# Tuning a minibinder against a bacterial VOC family protein

The target is a bacterial protein of the vicinal oxygen chelate (VOC) family, possibly a single domain of it. The site is a patch where two helices, two strands and their neighboring loops meet, mixing exposed backbone with charged side chains. An 84-residue minibinder lies against it using its third and fourth helices.

Target sequence: MAVKPIPEGYPQVSPYLIVPDVPRLIDFLTQAFGATEIQRHEDSAGAVAHAEVRIGDSVIMMGGTTDQWPPFPGAVYVYVEDVDAAYRRALETGATSLNEPADQFYGDRCAGVKDTNGNMWFIGTRIEDLSKEEMARRNKVEMEKRAQAAAKAAPPAT

Starting binder: SEREKLEEALKIAEEALKALEEGKESEVRAIALAAIKSLEKTLGPDSKIYKDFKKNAERYGLNDKFLLRNILKNFITEVKQRLR

Folding the sequences together gives this model.
Amino acid sequence: MAVKPIPEGYPQVSPYLIVPDVPRLIDFLTQAFGATEIQRHEDSAGAVAHAEVRIGDSVIMMGGTTDQWPPFPGAVYVYVEDVDAAYRRALETGATSLNEPADQFYGDRCAGVKDTNGNMWFIGTRIEDLSKEEMARRNKVEMEKRAQAAAKAAPPAT
Amino acid sequence: SEREKLEEALKIAEEALKALEEGKESEVRAIALAAIKSLEKTLGPDSKIYKDFKKNAERYGLNDKFLLRNILKNFITEVKQRLR
Repeated sequence: MAVKPIPEGYPQVSPYLIVPDVPRLIDFLTQAFGATEIQRHEDSAGAVAHAEVRIGDSVIMMGGTTDQWPPFPGAVYVYVEDVDAAYRRALETGATSLNEPADQFYGDRCAGVKDTNGNMWFIGTRIEDLSKEEMARRNKVEMEKRAQAAAKAAPPAT
Repeated sequence: SEREKLEEALKIAEEALKALEEGKESEVRAIALAAIKSLEKTLGPDSKIYKDFKKNAERYGLNDKFLLRNILKNFITEVKQRLR
């Protein structure tokens, strides 16, 4: 069989996270989301230079920081079956809270955490399927609410 | 054949997942070890997907129902992708 340009078991697009502590990131993803390690490559000094984990049908790739590759915090949205449980597990592994789990206008229950390497993880459970029309209506209402809130917070012009 | 091995591995993993979902926390280790043994026999000790499963299950899945469940689900997803 010919070489497949998109390898079996890999999606076409995978996030690549550059972090100072790759083993710590792997443990966070494992504990919070049940990620499973599928690749680990160490450099000559024994540091993890590259790793890959699987979450469902997706792969997250990562590498360690170097002088040439400084840390670049990422942001990833992860759908899970139970956002409340994933959020609790994330905090138990040392992540800090960005947002507690809450129902959002767009039909997800969503939380946010920051891992110890500085990446932001938005965690969602789809709880309501919305038509395009209902989504547009809710989005309009939400944007109006935000505009009103921003106007109230702004100091008066002098 | 390779396809036949993957189809049997899929059945083993799906049965393990069902047993896990129906079982008590005290049964997690036994389910994990049985799955490792059966998958080794089916896929062979040098199979990468078997070795990845064994490594993750031994490190994370012997005492944690949530982690073993996800290890099994991720394995099932990977096997299904290879069968397509």

Every structure and binding effect here is computed rather than measured. All changes are made in the binder, and each mutant is built from and compared with the parent, meaning the best design so far.

1. Binder F66, on helix 4, rests against the target's F33 and R89. Does F66->Q leave predicted affinity intact? No, it drops sharply. The mutant has no reliable pose, probably because a polar amide cannot replace the ring's broad packing surface.

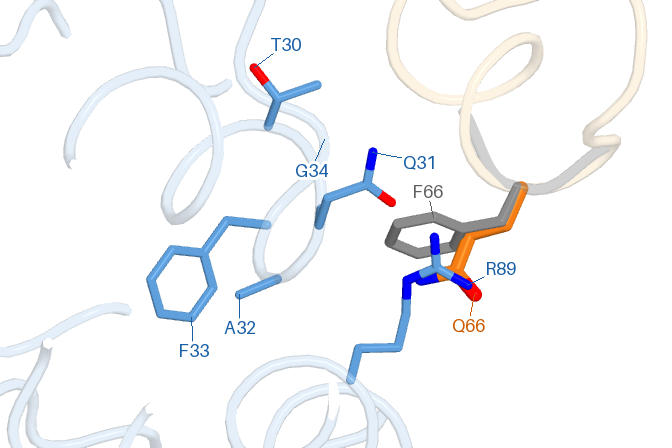
F66->Q laid onto the parent's pose near target F33 and R89, with the old side chain gray, the new one orange and target residues blue. In every panel, a dashed line is a polar contact in that particular model; the text counts only contacts that most of the models share.

2. Binder Q81, late in helix 4, only grazes target G9, R54 and D57. Does Q81->M bind more tightly or more loosely than the parent? More tightly, in the prediction, and it becomes the parent. Methionine settles against target G9, where a flexible, greasy chain plausibly suits the backbone that glycine leaves exposed.

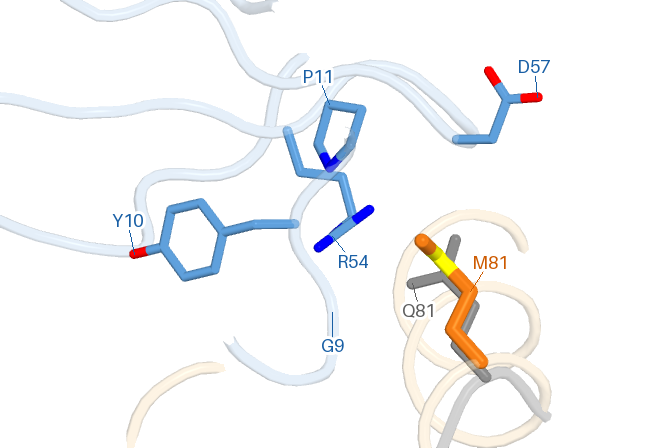
Q81->M beside target G9, R54 and D57.

3. On helix 4, binder K73 forms a salt bridge with target E81. Would you call K73->Y a stronger or weaker binder? Neither; it is predicted to be comparable, so K73 stays. Tyrosine leans on target G56 instead, and that packing may offset the lost charge pair.

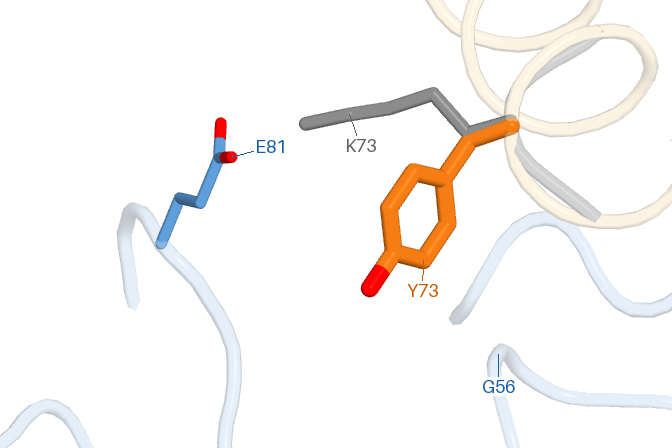
K73->Y with target G56 and E81.

4. Binder K55, on helix 3, pairs with target E37 but sits near the positive R40, while binder F66 now touches target G34 and R89. True or false: K55->F/F66->Y binds less tightly than the parent. False; it is predicted to bind more tightly, and both changes carry forward. F55 lies against target E37, and Y66 keeps the contact with target R89 while hydrogen bonding to the A32 backbone. Binder N56 gains target E37, and binder L67 trades target T30 for R89. Relieved repulsion or the new hydrogen bond could help, but neither change is tested alone.

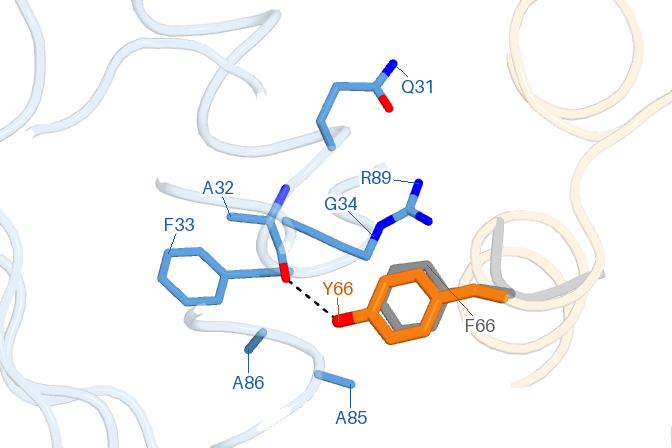
F66->Y near target A32, F33 and R89.

5. Binder M81 sits against target G9. Does M81->L bind less or more avidly than the parent? Far less avidly, the model says. Leucine only skims target G9 and R54, perhaps because its shorter, branched chain reaches poorly, though the contacts hardly explain so large a loss.

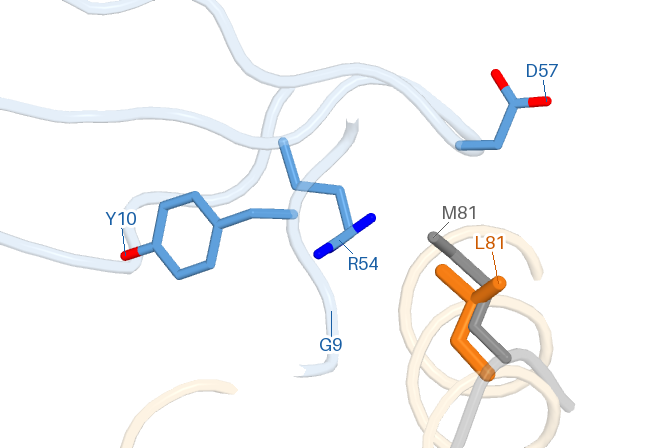
M81->L near target G9 and R54.

6. Binder Y66 touches target R89 and hydrogen bonds to the A32 backbone. Is affinity unchanged by Y66->W? No, predicted affinity increases, making this the new parent. Tryptophan spreads across target Q31, F33, G34 and R89, while binder L67 shifts from target Q31 and R89 back to T30. The wider ring seems to be worth more than the hydrogen bond.

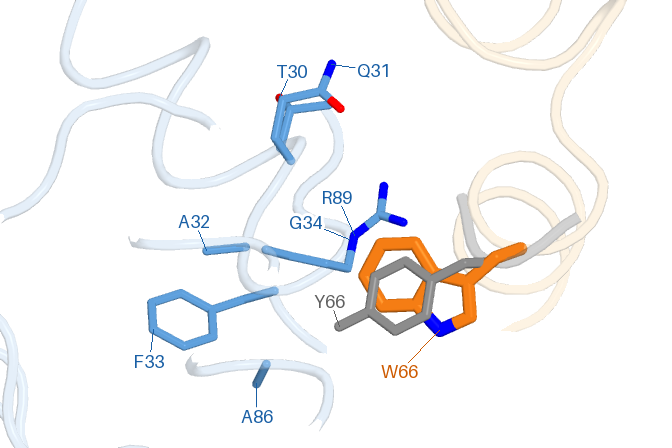
Y66->W among target Q31, F33, G34 and R89.

7. Binder E78, on helix 4, both lies against target R54 and forms a salt bridge with it. Is E78->Q a tighter or looser fit than the parent? Looser, by prediction. Glutamine keeps the packing but not the salt bridge, and binder R82 loses touch with target E8. Since the two side chains are so alike in shape, charge is the likely difference.

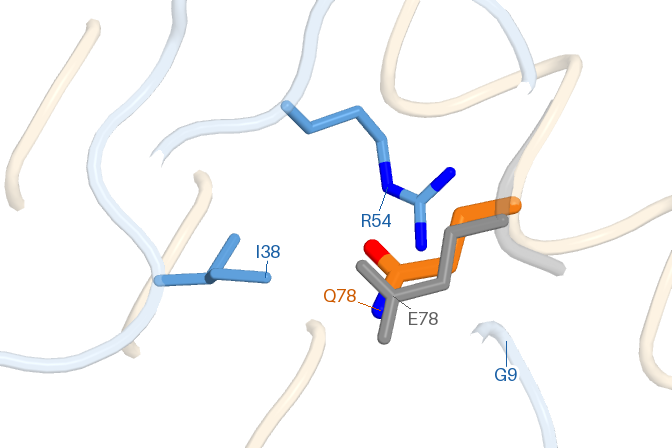
E78->Q next to target R54.

8. Binder D52, on helix 3, rests on target I38, and binder W66 covers target Q31, F33, G34 and R89. Would D52->M/W66->Y make a stronger or weaker binder? Much weaker, as modelled, with no dependable pose. Tyrosine was workable at 66 earlier, which casts suspicion on losing D52, but the pair cannot be separated here.

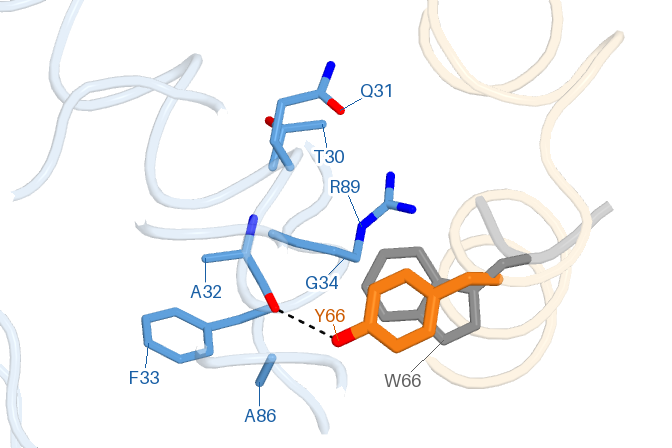
W66->Y near target Q31, F33, G34 and R89.

9. From helix 3, binder K48 hydrogen bonds to the backbone of target I38. True or false: K48->L binds less tightly than the parent. True, according to the prediction. Leucine makes no lasting contact with the target, presumably because it has neither lysine's reach nor its hydrogen-bond donor.

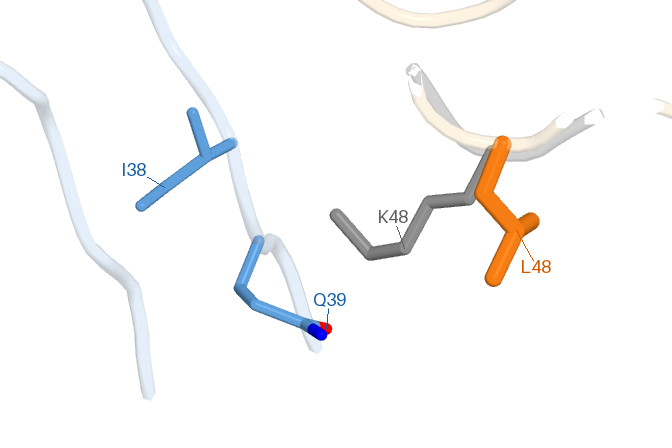
K48->L beside target I38 and Q39.

10. Near the end of helix 4, binder R82 leans on target E8. Does R82->E bind less or more avidly? It is expected to bind less avidly. The new glutamate scarcely meets target E8, as might happen when two negative charges repel.

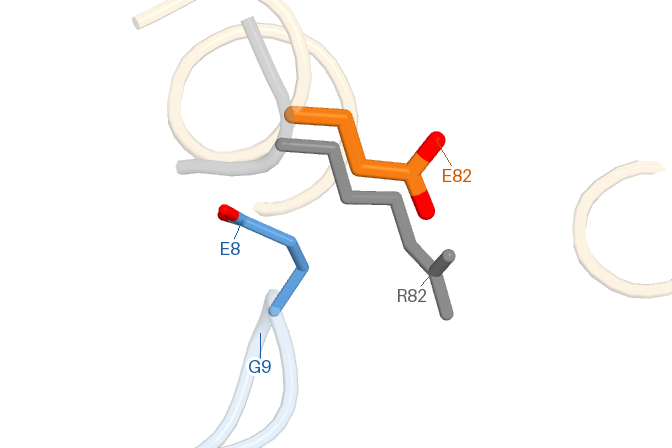
R82->E with target E8 and G9.

11. Binder N70, on helix 4, lies against target G34. Does N70->Q leave affinity where it was? No, computed affinity rises, and this mutant becomes the parent. Glutamine touches the same glycine, while binder W66 lets go of target Q31 and binder R69 loses its salt bridge to target E81. These contacts do not explain the gain.

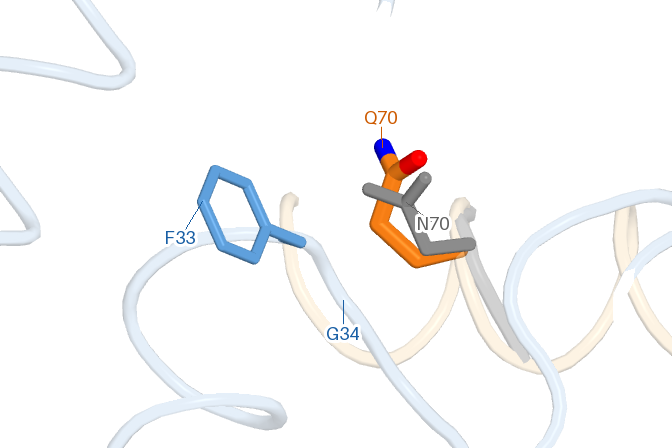
N70->Q beside target F33 and G34.

12. Binder L67, on helix 4, rests on target T30. Does L67->M hold the target more tightly or more loosely? Neither; predicted binding is about the same, and L67 stays. Methionine reaches both target T30 and G34, and binder W66 regains target Q31. Apparently either hydrophobic chain is long enough, and the extra contacts add little.

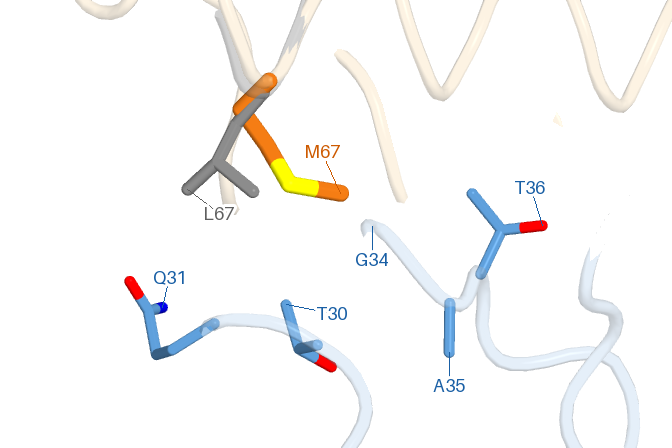
L67->M near target T30, Q31 and G34.

13. Binder R82 still touches target E8. With R82->V, is the binder stronger or weaker? Neither; it is modelled as comparable, so arginine remains. Valine also sits against target E8. Taken with the glutamate result, this suggests that the position needs no positive charge but dislikes a negative one.

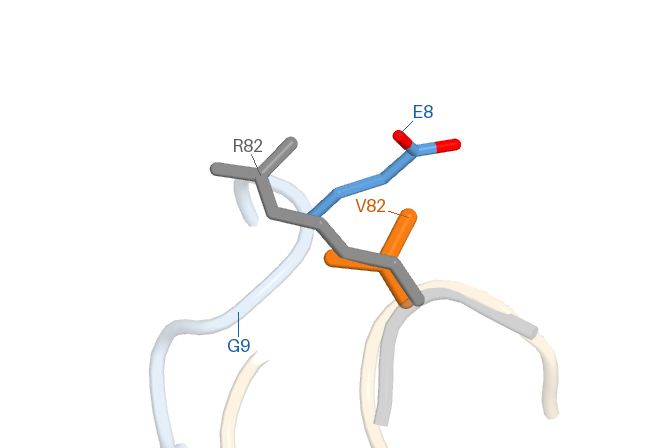
R82->V with target E8 and G9.

14. Binder W66 now covers target F33, G34 and R89. True or false: W66->R binds less tightly than the parent. True, and the predicted loss is large. Arginine hydrogen bonds to the target's Q31 backbone and still touches R89, but this brings two positive charges together. Repulsion and the missing ring probably both contribute.

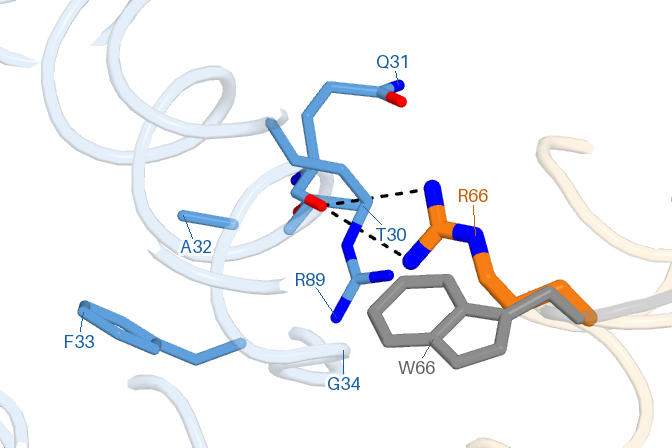
W66->R near target Q31, F33 and R89.

15. Binder Y60, on helix 3, touches target T30. Binder N74, on helix 4, hydrogen bonds to target T36 and the backbones of G34, R54 and G56, and also lies against R54. Does Y60->F/N74->D bind less or more avidly? Far less avidly in the prediction, which finds no trustworthy pose. Aspartate cannot donate hydrogen bonds to backbone carbonyls as asparagine can, a plausible cause, although losing the tyrosine hydroxyl may matter too.

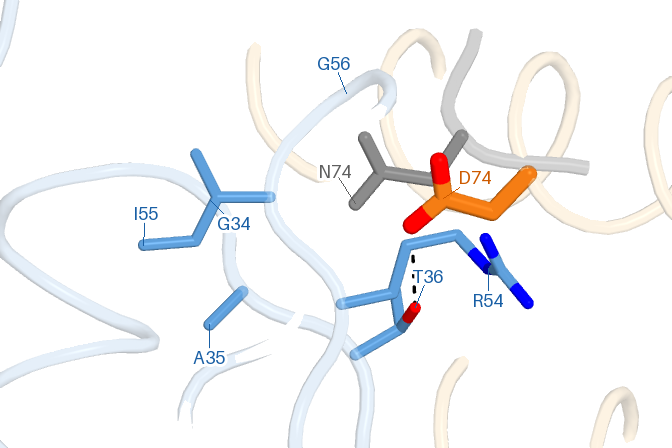
N74->D among target G34, T36, R54 and G56.

16. Binder D52 rests on target I38, and binder N74 holds its web of hydrogen bonds to target G34, T36, R54 and G56. Does affinity survive D52->L/N74->R intact? No, predicted affinity falls steeply, and the pose is uncertain. Arginine may be too bulky for asparagine's niche, and it brings positive charge near target R54, but the change at 52 could share the blame.

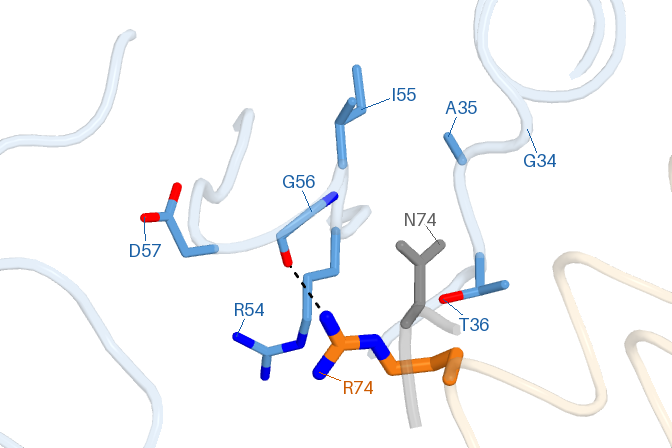
N74->R near target G34, T36, R54 and G56.

17. Binder L67 remains against target T30. Does L67->V bind more tightly or more loosely than the parent? More loosely, as computed. Valine keeps no consistent contact with the target and seems too short for a gap that leucine and methionine both span.

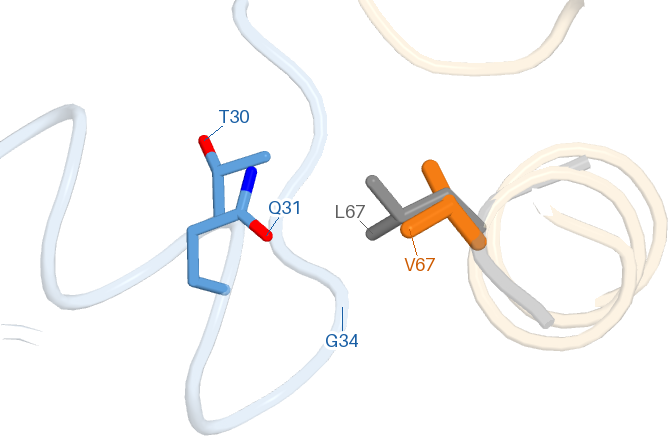
L67->V near target T30, Q31 and G34.

18. Binder N74 links target T36 with the backbones of G34, R54 and G56. Would you call N74->Q stronger or weaker? Much weaker, in the model. Glutamine keeps the backbone bonds to target R54 and G56 and touches T36 and I55, but the hydrogen bonds to G34 and T36 disappear. Binder T77 also loses target G56 and D57. One extra methylene appears to push the amide out of register.

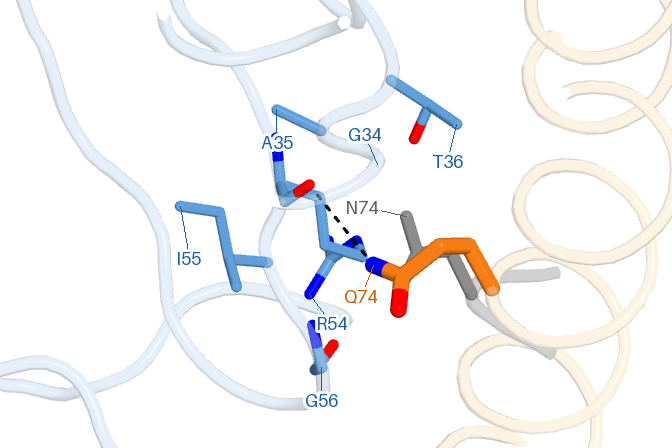
N74->Q among target G34, T36, R54, I55 and G56.

The best design is the mutant from step 11, which differs from the start by K55->F/F66->W/N70->Q/Q81->M. It is predicted to bind far better than the starting binder, and its interface is modelled with confidence.

Final binder: SEREKLEEALKIAEEALKALEEGKESEVRAIALAAIKSLEKTLGPDSKIYKDFKFNAERYGLNDKWLLRQILKNFITEVKMRLR

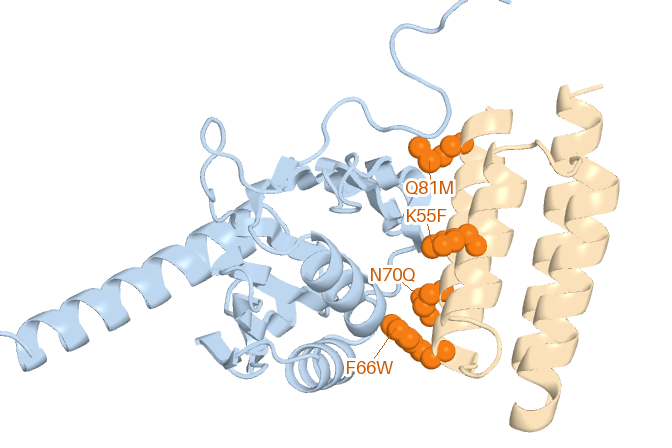
The whole final complex, with the target pale blue, the binder pale orange and side chains that differ from the start as orange spheres.

So what does this target want? The predictions favor two anchors on binder helix 4: an asparagine at 74, sized to bond with target G34, T36, R54 and G56, and an aromatic ring at 66, best of all tryptophan, over target F33, G34 and R89. Around them, they favor methionine at binder 81 against target G9, leucine or methionine at 67 against target T30, glutamine at 70 by target G34, and a negative charge at 78 facing target R54. On helix 3, they favor lysine at 48 reaching the target's I38 backbone. Binder F55, D52 and Y60 are reasonable to keep, though none is tested alone, and positions 73 and 82 allow some freedom.

The predictions argue against glutamine or arginine at binder 66, even a close substitute at 74, leucine at 48 or 81, valine at 67, a neutral amide at 78, and an acid at 82 beside target E8.